The target is pseudouridine synthase; the sequence shown may be only one of its domains.

Target sequence: MEKIHQHFALHKPHGYLSQFIYEKKRTKKKLGELYDFPEGTMAIGRLDEDSEGLLLLTTDGRMSELVRSKTIEKEYYAQVDGTITDEAVEQLKQGVEIGFKGIRYTTKPCEARLIYNLPDYIGEGRRIRDERHGPTSWVSITVTEGKYRQIRKMTAAVGFPTLRLVRVRVGDFTLAGLNSGDVIEISFDSISQ

Starting binder sequence: MTDEELRAALLERAKTMSPRELVELAERVKAVQDSPEGRRLHRITTRVIAQIRFRRLIRKLQQ

The predicted pose of the binder on its target:
């Protein structure tokens, strides 16, 4: 008989690690503080502690491996310092040089676009800074790769450092309808095999 | 109508919606949360949408 697995979608708030394991000396907030997840729940992929947005979770290791083993688009909305220019957006699309593990890496071509109408599910978030530091703006960046802090490095490289980062989409699964901290259990038949 | 009956009816109606139509549906039900009935509709519809999105994601990865 196939084990019944549980699956979840989370709109991760700022300040939570994408993990369940507690280290003795760590005071960092973890996913188990947001919801009473069943034993064996694992995050599919990761979001940085200081990132927000869509995180999928499952008790089924086969599903976790399937999702992580495939090339999947991930779309992020970044609130950046300054008023991001069309030239900077074009640079993001064509690829930018960033530092990664002590080497220079040129990011793959990707989609990027200005965001003029911010969806309400992104919300106000935490206070970033006061107006005396100048304007901010929002840009969408869709990547198929996920090097350490890649989006933040990309926007910084084009002159507009990231202040807030929200993953809004994994493949066709979007964040729409989920507010910060929301956890939704997903009904799904088991993967055959 | 019970919650399960409502969920099943919504699933049948929404399962053929495009990604854009699902976003629009999610926004519509979020806007009506001023009443207990609206909050119930939002909760159930949000779960249905998540089920559809997840199923589509997994099926695409299995192709």
């Amino acid at each position: 008989m196939e084990k019944i697995h549980q699956h979840f979608a989370l709109h991760k708030p700022h300040g939570y690690l994408s993990q369940f394991i507690y280290e003795k000396k760590r005071t960092k907030k973890k996913l188990g503080e947001l919801y009473d997840f069943p034993e064996g729940t694992m995050a599919i992929g990761r979001l940085d502690e200081d990132s927000e947005g869509l995180l999928l979770l499952t008790t089924d290791g086969r599903m976790s491996e399937l999702v992580r083993s495939k090339t999947i688009e991930k779309e992020y909305y970044a609130q950046v310092d300054g008023t991001i220019t069309d030239e900077a957006v074009e640079q993001l699309k064509q690829g930018v040089e960033i530092g990664f593990k002590g080497i220079r890496y040129t990011t793959k071509p990707c989609e990027a676009r200005l965001i003029y109408n911010l969806p309400d599910y992104i919300g106000e978030g935490r206070r970033i800074r006061d107006e005396r530091h100048g304007p901010t703006s929002w840009v969408s960046i869709t990547v198929t790769e996920g090097k350490y802090r890649q989006i933040r490095k990309m926007t910084a490289a084009v002159g507009f450092p990231t202040l807030r980062l929200v993953r809004v989409r994994v493949g066709d699964f979007t964040l729409a309808g989920l507010n910060s901290g929301d956890v939704i259990e997903i009904s799904f038949d088991s993967i055959s095999q | 109508m019970t919650d399960e009956e409502l969920r099943a009816a919504l699933l049948e109606r929404a399962k053929t919606m495009s990604p854009r139509e699902l976003v629009e549906l999610a926004e519509r039900v979020k806007a009506v949360q001023d009443s207990p009935e609206g909050r119930r509709l939002h909760r159930i519809t949000t779960r249905v949408i998540a089920q559809i999105r997840f199923r589509r994601l997994i099926r695409k990865l299995q192709q």

Every structure here is a computer model, and every binding outcome was predicted from those modelled interfaces rather than measured.

**Step 1: I58V**

The first mutation was I58V, and the binder carrying it was likely on par with the working design, by prediction. Position 58 lies on the binder's third helix. The isoleucine there rested against two hydrophobic residues of the target, M63 on a helix and F188 in a loop. Valine, one carbon smaller, touched the same two. Both side chains are greasy and branched, so the swap probably changed little that the target could sense. With no predicted gain, I58 stayed in the working design.

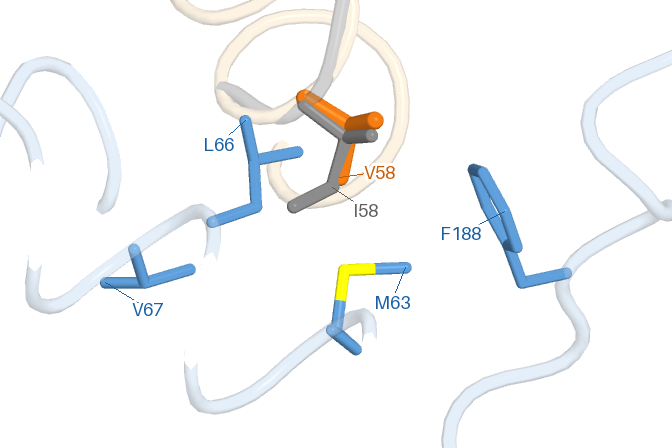
I58V in close-up, with the old side chain in gray, the new one in orange and the target's M63, L66, V67 and F188 in blue. The close-ups each come from a single predicted structure, whose polar contacts are dashed; some don't hold up in repeat predictions, and the text doesn't count them.

**Step 2: L57V**

The next mutation was L57V, also on the third helix, and the verdict on it was reduced binding, as predicted. The binder's L57 had only grazed the target, lightly touching L56 and V170 on its strands and G171 in a loop. Valine kept G171 and gained F173, but it no longer met L56 or V170. Elsewhere, the binder's R47 lost its contact with the target's I184. The shorter side chain may have reached the hydrophobic strand residues less well, although the loss at R47 could have contributed too. The working design kept L57.

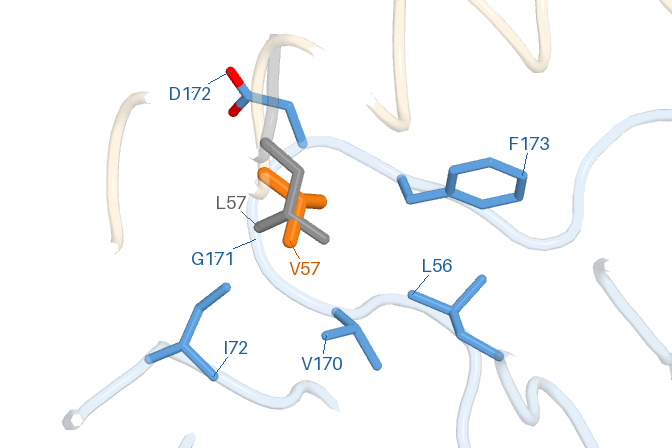
L57V in close-up, with the target's L56, I72, V170, G171, D172 and F173.

**Step 3: K60P**

K60P put a proline near the end of the third helix, and it was expected to weaken binding by a large margin. The lysine had done little at the interface beyond a light touch on the target's D172, and proline made no lasting contact at all. The larger change was in the pose, which shifted. The binder's R53 now reached D172 and bonded to its backbone, and Q51 bonded to the backbone of the target's S187. In exchange, R47 lost I184, and L61 lost both L66 and V67. Proline fits poorly inside a helix, so the damage probably came through the binder's backbone rather than through the loss of lysine's own contact. K60 was retained.

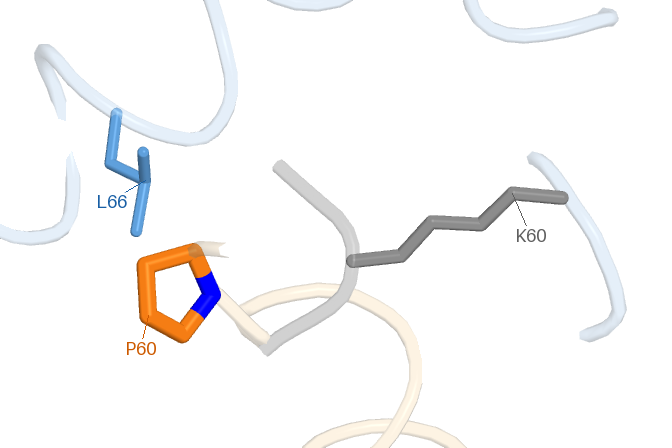
K60P in close-up, with the old binder laid onto the new pose and the target's L66 drawn.

**Step 4: F54I**

F54I replaced an aromatic residue in the middle of the third helix, and the variant was predicted to be strongly affinity-lowering. In the working design, F54 was a hub of the interface. Its ring touched the target's H7, M63, F173, I186 and F188, a mostly hydrophobic group drawn from strands, a helix and loops. With isoleucine in its place, the modelling gave no pose that could be relied on, so there are no new contacts to compare. Isoleucine is hydrophobic too, which means that loss of greasiness cannot be the explanation. Its smaller, differently branched shape may have filled the site less well, but the contacts cannot confirm this. F54 remained.

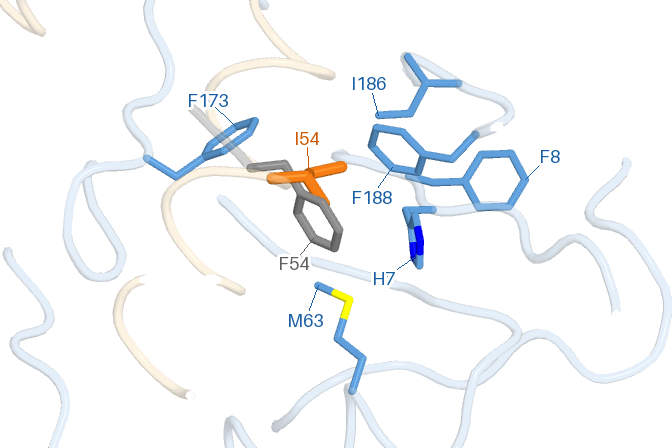
F54I in close-up, with the target's H7, F8, M63, F173, I186 and F188.

**Step 5: L57K**

L57K returned to the lightly touching leucine and gave it a positive charge. In terms of binding, it was predicted to be a large step backward from the working design. The leucine's neighbors on the target were L56, V170 and G171, none of which carries a charged side chain. The model of the lysine variant settled on no dependable pose, so its contacts cannot be read. A likely reason for the loss is that a long, charged side chain was poorly suited to a place beside leucine and valine. L57 was kept, even though its own contacts were slight.

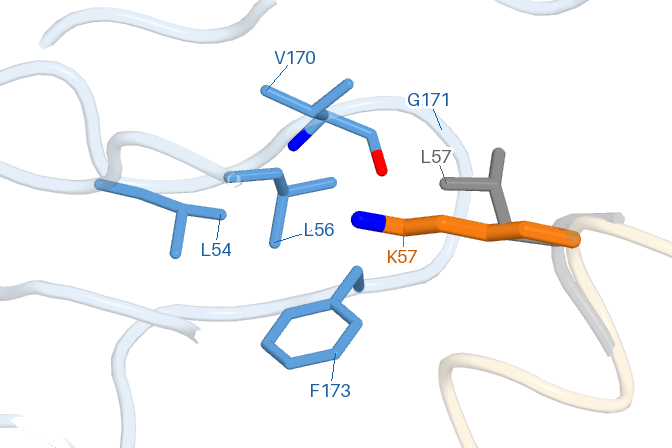
L57K in close-up, with the variant laid onto the earlier design's pose and the target's L54, L56, V170, G171 and F173.

**Step 6: L61Q**

L61Q changed a residue near the binder's C-terminal end, and the variant probably bound much less strongly, according to the prediction. In the working design, L61 lay against the target's L66 and V67 on a helix and K70 and I72 in the loop that follows. Glutamine kept only a faint touch on K70. The whole pose moved as well: the binder's L57 picked up V67 and I72, the backbone of R59 formed a hydrogen bond to K70, and R47 let go of I184. These new contacts evidently did not make up for the loss. Glutamine is polar, and it probably paid a cost where leucine had sat against hydrophobic residues. The working design went on with L61.

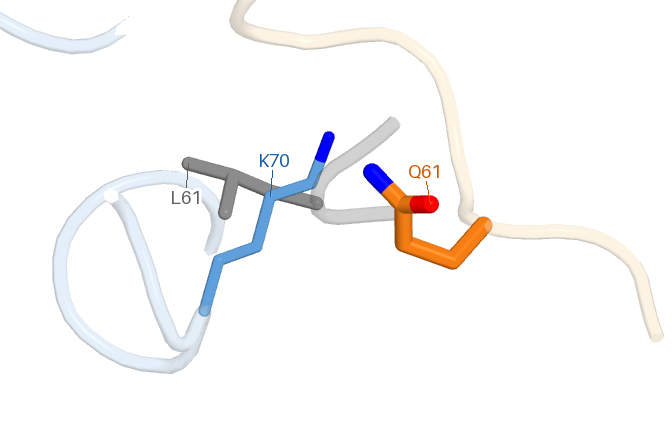
L61Q in close-up, with the old binder laid onto the new pose and the target's K70 drawn.

**Step 7: R53Q**

R53Q exchanged a long, charged residue on the third helix for a shorter, neutral one, and the variant was likely tighter than the working design, by prediction. The arginine had touched the target's F173 and T174, with hydrogen bonds to T174's side chain and to the backbones of T174 and A176. Glutamine still met F173 and kept both bonds to T174, giving up only the one to A176. So the improvement came with fewer contacts, not more. One plausible reading is that the neutral side chain kept the useful polar bonds without the cost of burying a positive charge. R53Q was adopted, and the steps that follow build on Q53.

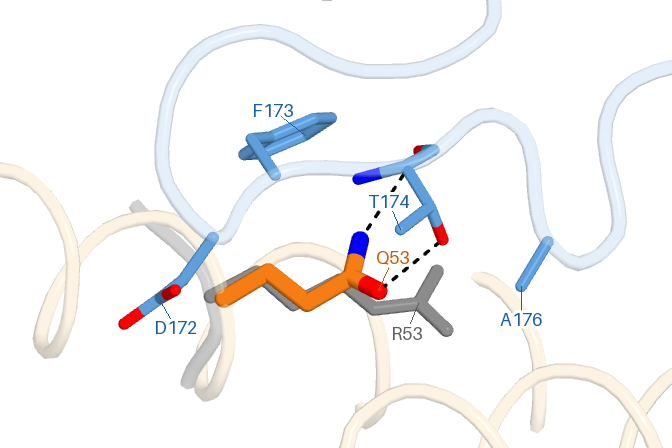
R53Q in close-up, with the target's D172, F173, T174 and A176.

**Step 8: K30Y**

K30Y moved attention to the binder's second helix, and the verdict on it was improved binding, again as a prediction. The lysine had formed a salt bridge with the target's D120 and a hydrogen bond to N179. Tyrosine gave up the salt bridge but kept the bond to N179, stayed in contact with D120, and added Y121 and G177. There were losses on the third helix, where T46 came away from G177 and I184, and R47 from I184. Tyrosine's broad ring offers more surface than lysine's slender chain, which may have outweighed both the missing charge pair and those losses. K30Y was adopted, so the working design now carried R53Q/K30Y.

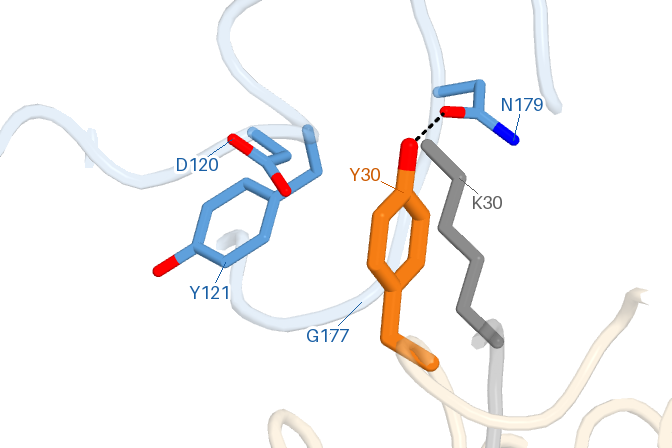
K30Y in close-up, with the target's D120, Y121, G177 and N179.

**Step 9: F54S**

F54S brought a small, polar residue to the aromatic position tested earlier, and it was expected to weaken binding. Serine still touched the target's F173, I186 and F188, and it gained a hydrogen bond to the backbone of S187. It no longer reached H7 or M63. Around it, the binder's Q53 gained T174 and R56 gained D172, while Q51 lost S187. The new hydrogen bond did not rescue the variant, probably because serine is too small and too polar to replace a phenylalanine among hydrophobic neighbors. F54 stayed in place.

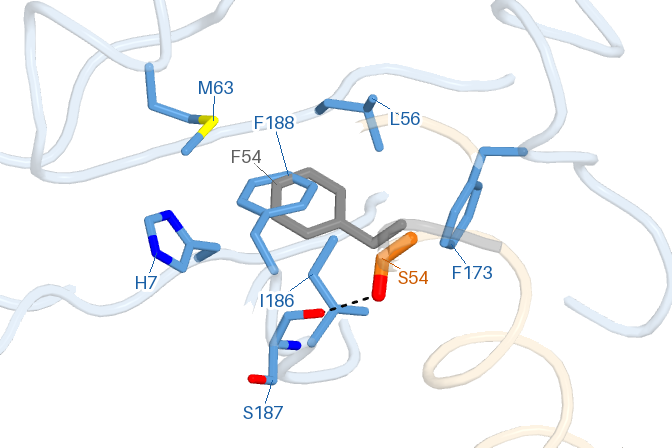
F54S in close-up, with the target's H7, L56, M63, F173, I186, S187 and F188.

**Step 10: Y30N**

Y30N tested the newly placed tyrosine by trimming it to asparagine, and the variant was predicted to be affinity-preserving. Tyrosine had covered the target's D120, Y121, G177 and N179 and bonded to N179. Asparagine kept G177 and the bond to N179 but lost touch with D120 and Y121, while the binder's T46 regained G177. This result tempers the lesson of K30Y. The aromatic ring does not appear to be essential, since a small, neutral, polar residue was predicted to do about as well. What tyrosine and asparagine share is the lack of a charge and the bond to N179. With no predicted advantage, Y30N was set aside and Y30 stayed.

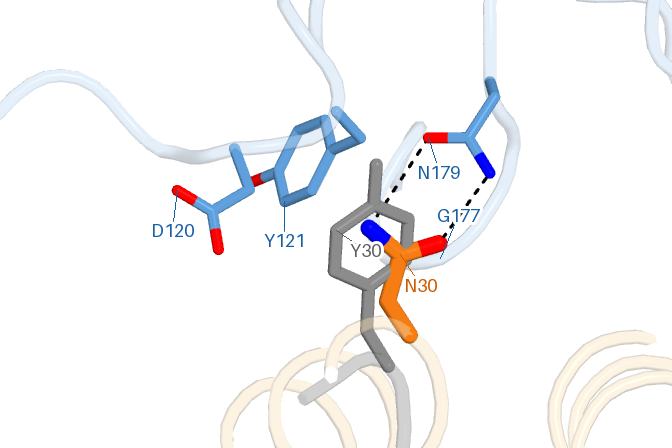
Y30N in close-up, with the target's D120, Y121, G177 and N179.

**Step 11: R55Q**

R55Q removed a positive charge from the third helix, and in terms of binding it was predicted to be neither a gain nor a loss relative to the working design. The arginine had only skimmed the target's F188. Glutamine made a fuller contact with F188 and added a hydrogen bond to the backbone of D189. Even so, the prediction did not move. The site probably lies where a side chain contributes little, so one extra polar bond was worth little as well. R55 was kept.

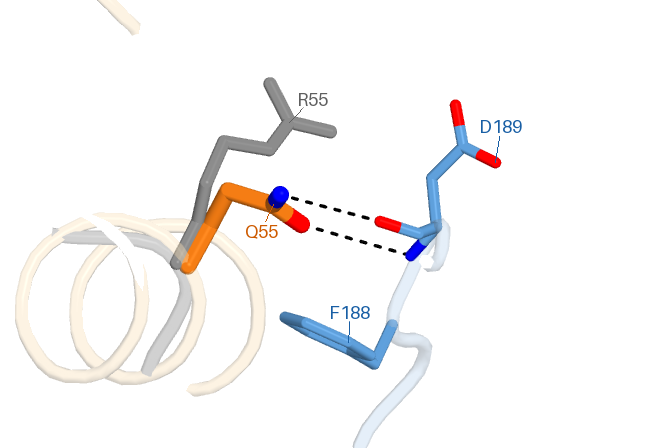
R55Q in close-up, with the target's F188 and D189.

**Step 12: L61A**

L61A cut the leucine near the C-terminal end down to a single methyl group, and the variant probably bound as strongly as the working design, by prediction. Alanine kept the contacts with the target's helix residues L66 and V67 and lost those with K70 and I72. The binder's L57 picked up I72. Set beside L61Q, which lost L66 and V67 and was predicted to be far weaker, this suggests that the position needs a nonpolar side chain more than a large one. L61 nonetheless stayed, since alanine offered no predicted gain.

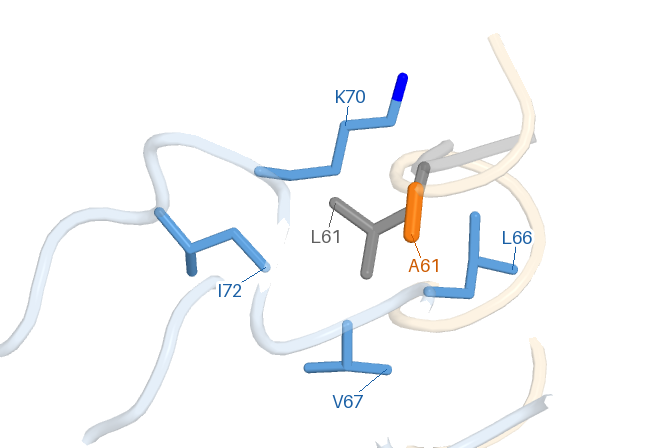
L61A in close-up, with the target's L66, V67, K70 and I72.

**Step 13: F54L**

F54L tried another hydrophobic residue at the hub of the third helix, and the variant was likely on par with the working design, by prediction. Leucine touched every target residue that phenylalanine had: H7, M63, F173, I186 and F188. Nearby, the binder's A50 gained I186, R55 made firmer contact with F188, and I58 gained L66. An aromatic ring therefore seems not to be required here, provided that a hydrophobic side chain can still reach the whole group. Why isoleucine, of the same size as leucine, fared so much worse is not explained by the contacts. F54 was retained.

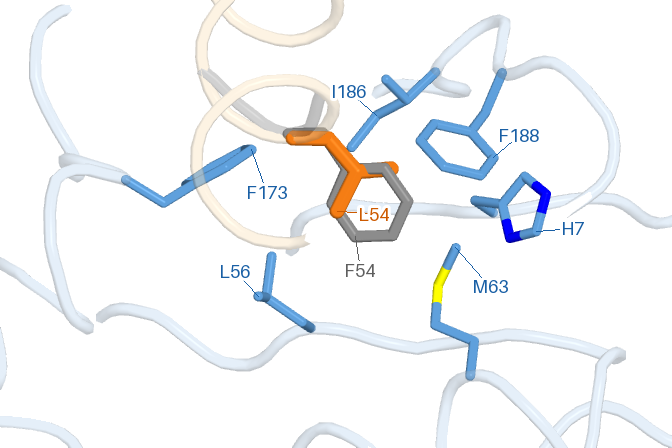
F54L in close-up, with the target's H7, L56, M63, F173, I186 and F188.

**Step 14: A50V**

A50V enlarged a small residue one helical turn before F54, and the verdict on it was unchanged binding, as predicted. Alanine had touched only the target's F173. Valine kept that contact and added I184 and I186 on the neighboring strand and loop, and the binder's T46 regained I184. The extra hydrophobic contact looked favorable on paper, yet the prediction showed no benefit, and the contacts do not say why. A50 stayed.

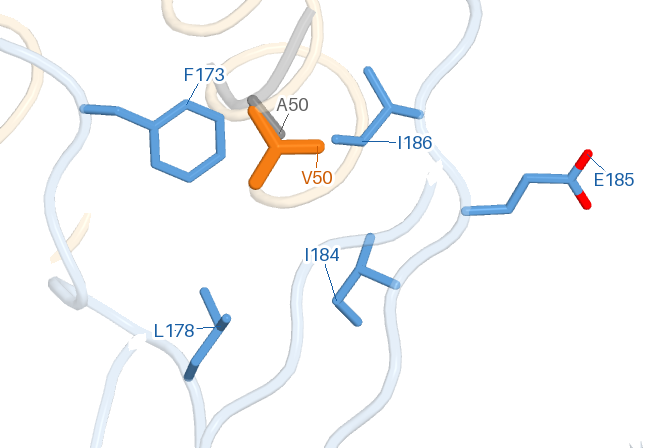
A50V in close-up, with the target's F173, L178, I184, E185 and I186.

**Step 15: R55E**

R55E reversed the charge at position 55, and it was expected to leave binding as it was. The arginine had brushed the target's F188, and glutamate rested against the same residue somewhat more fully. Reversing a charge would be expected to matter if the side chain were paired with a charged partner, but no such partner appears among the contacts. That probably explains the indifference. The working design kept R55.

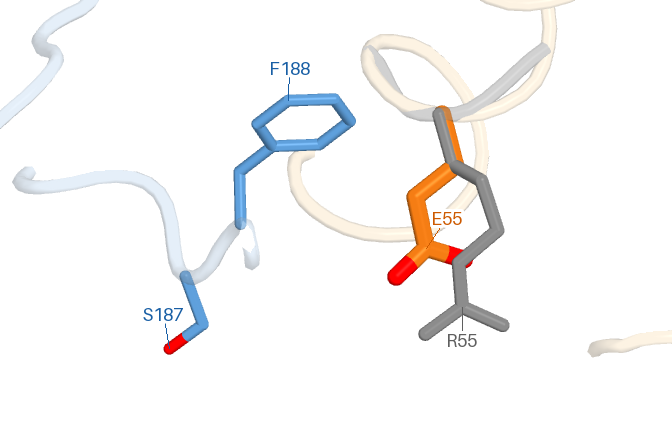
R55E in close-up, with the target's S187 and F188.

**Step 16: F54Q**

F54Q placed a longer polar side chain at the hub, and the variant was predicted to be strongly affinity-lowering. Glutamine held on to the target's F173, I186 and F188 but, like serine before it, lost H7 and M63. The binder's T46 gained I184, which did not offset the damage. Glutamine's polar end was probably a poor match for the hydrophobic group around it. Why it was predicted to do worse than the smaller serine is not clear from the contacts, though serine did gain a backbone hydrogen bond that glutamine lacked. F54 was kept.

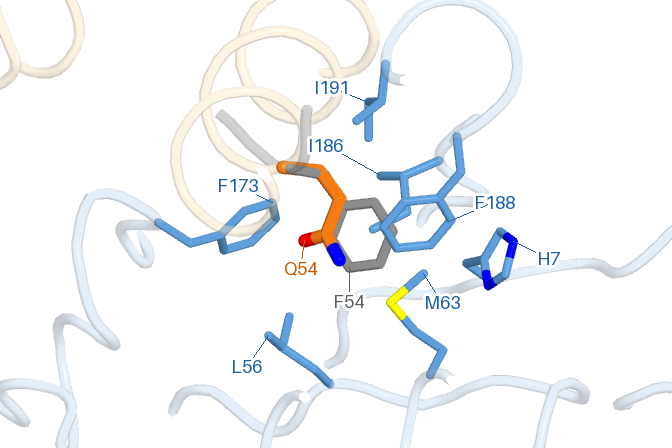
F54Q in close-up, with the target's H7, L56, M63, F173, I186, F188 and I191.

**Step 17: I58M**

I58M swapped a branched side chain for a longer, flexible one, and in terms of binding it was predicted to be neither better nor worse than the working design. Methionine met the target's M63 and F188, just as isoleucine had and as valine had in the first step. All three are hydrophobic, and this probably matters more here than their exact shape. I58 remained.

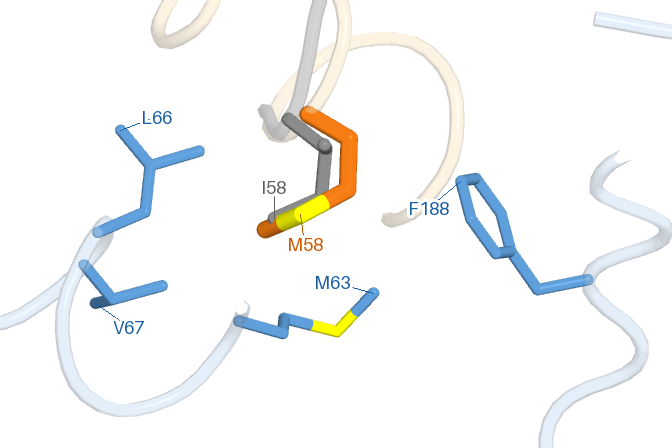
I58M in close-up, with the target's M63, L66, V67 and F188.

**Step 18: R55K**

R55K kept the positive charge at position 55 but changed the group that carries it, and the variant probably bound as strongly as the working design, by prediction. Lysine skimmed the target's F188 as lightly as arginine had. With so little contact before or after, there was little for the mutation to alter. R55 stayed.

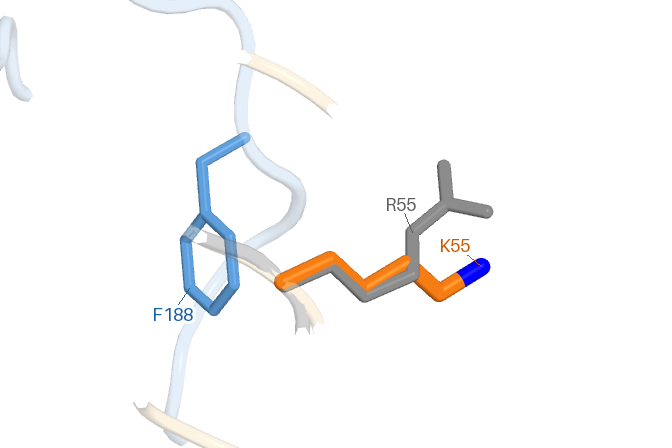
R55K in close-up, with the target's F188.

**The final design**

The best design was the one carrying R53Q/K30Y, predicted to bind far better than the starting binder.

Final binder sequence: MTDEELRAALLERAKTMSPRELVELAERVYAVQDSPEGRRLHRITTRVIAQIQFRRLIRKLQQ

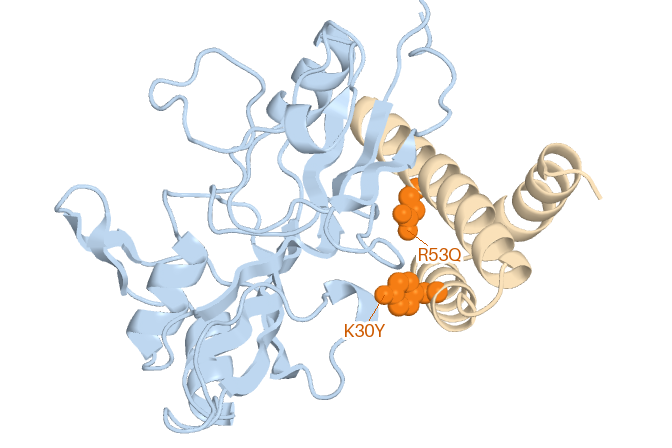
The whole final complex, with the target in pale blue, the binder in pale orange and the side chains that differ from the start, Q53 and Y30, as orange spheres.

**What this target wants from a binder**

The predictions favor a binder whose third helix presents a hydrophobic face to the target. Its center is position 54, set among the target's H7, M63, F173, I186 and F188. Phenylalanine and leucine were predicted to serve equally well there, while serine and glutamine, both polar, were not. Isoleucine's poor showing is a warning that being hydrophobic is not enough at this position.

On either side of that center, the demands differ. Position 58, against M63 and F188, accepted isoleucine, valine or methionine. Position 61, against L66 and V67, accepted leucine or alanine but not glutamine. Position 57 was less forgiving than its light contacts suggested: leucine was favored over valine, and strongly over lysine. Position 50 accepted alanine or valine alike.

Polar residues have their place near the target's loops. At position 53, neutral glutamine, bonded to T174, was favored over arginine. At position 30, tyrosine was favored over lysine despite the lost salt bridge to D120, and asparagine was predicted to match tyrosine. A neutral side chain that can bond to N179 therefore seems a sound choice there, with or without a ring.

Position 55 was indifferent to arginine, lysine, glutamine and glutamate, which leaves it free to serve other needs, such as solubility. The things to avoid are polar or charged side chains on the hydrophobic face, and proline at position 60, where the helix probably needs to stay intact. Counting contacts is also a poor guide: R53Q was predicted to help while making fewer, and A50V made more without any predicted gain.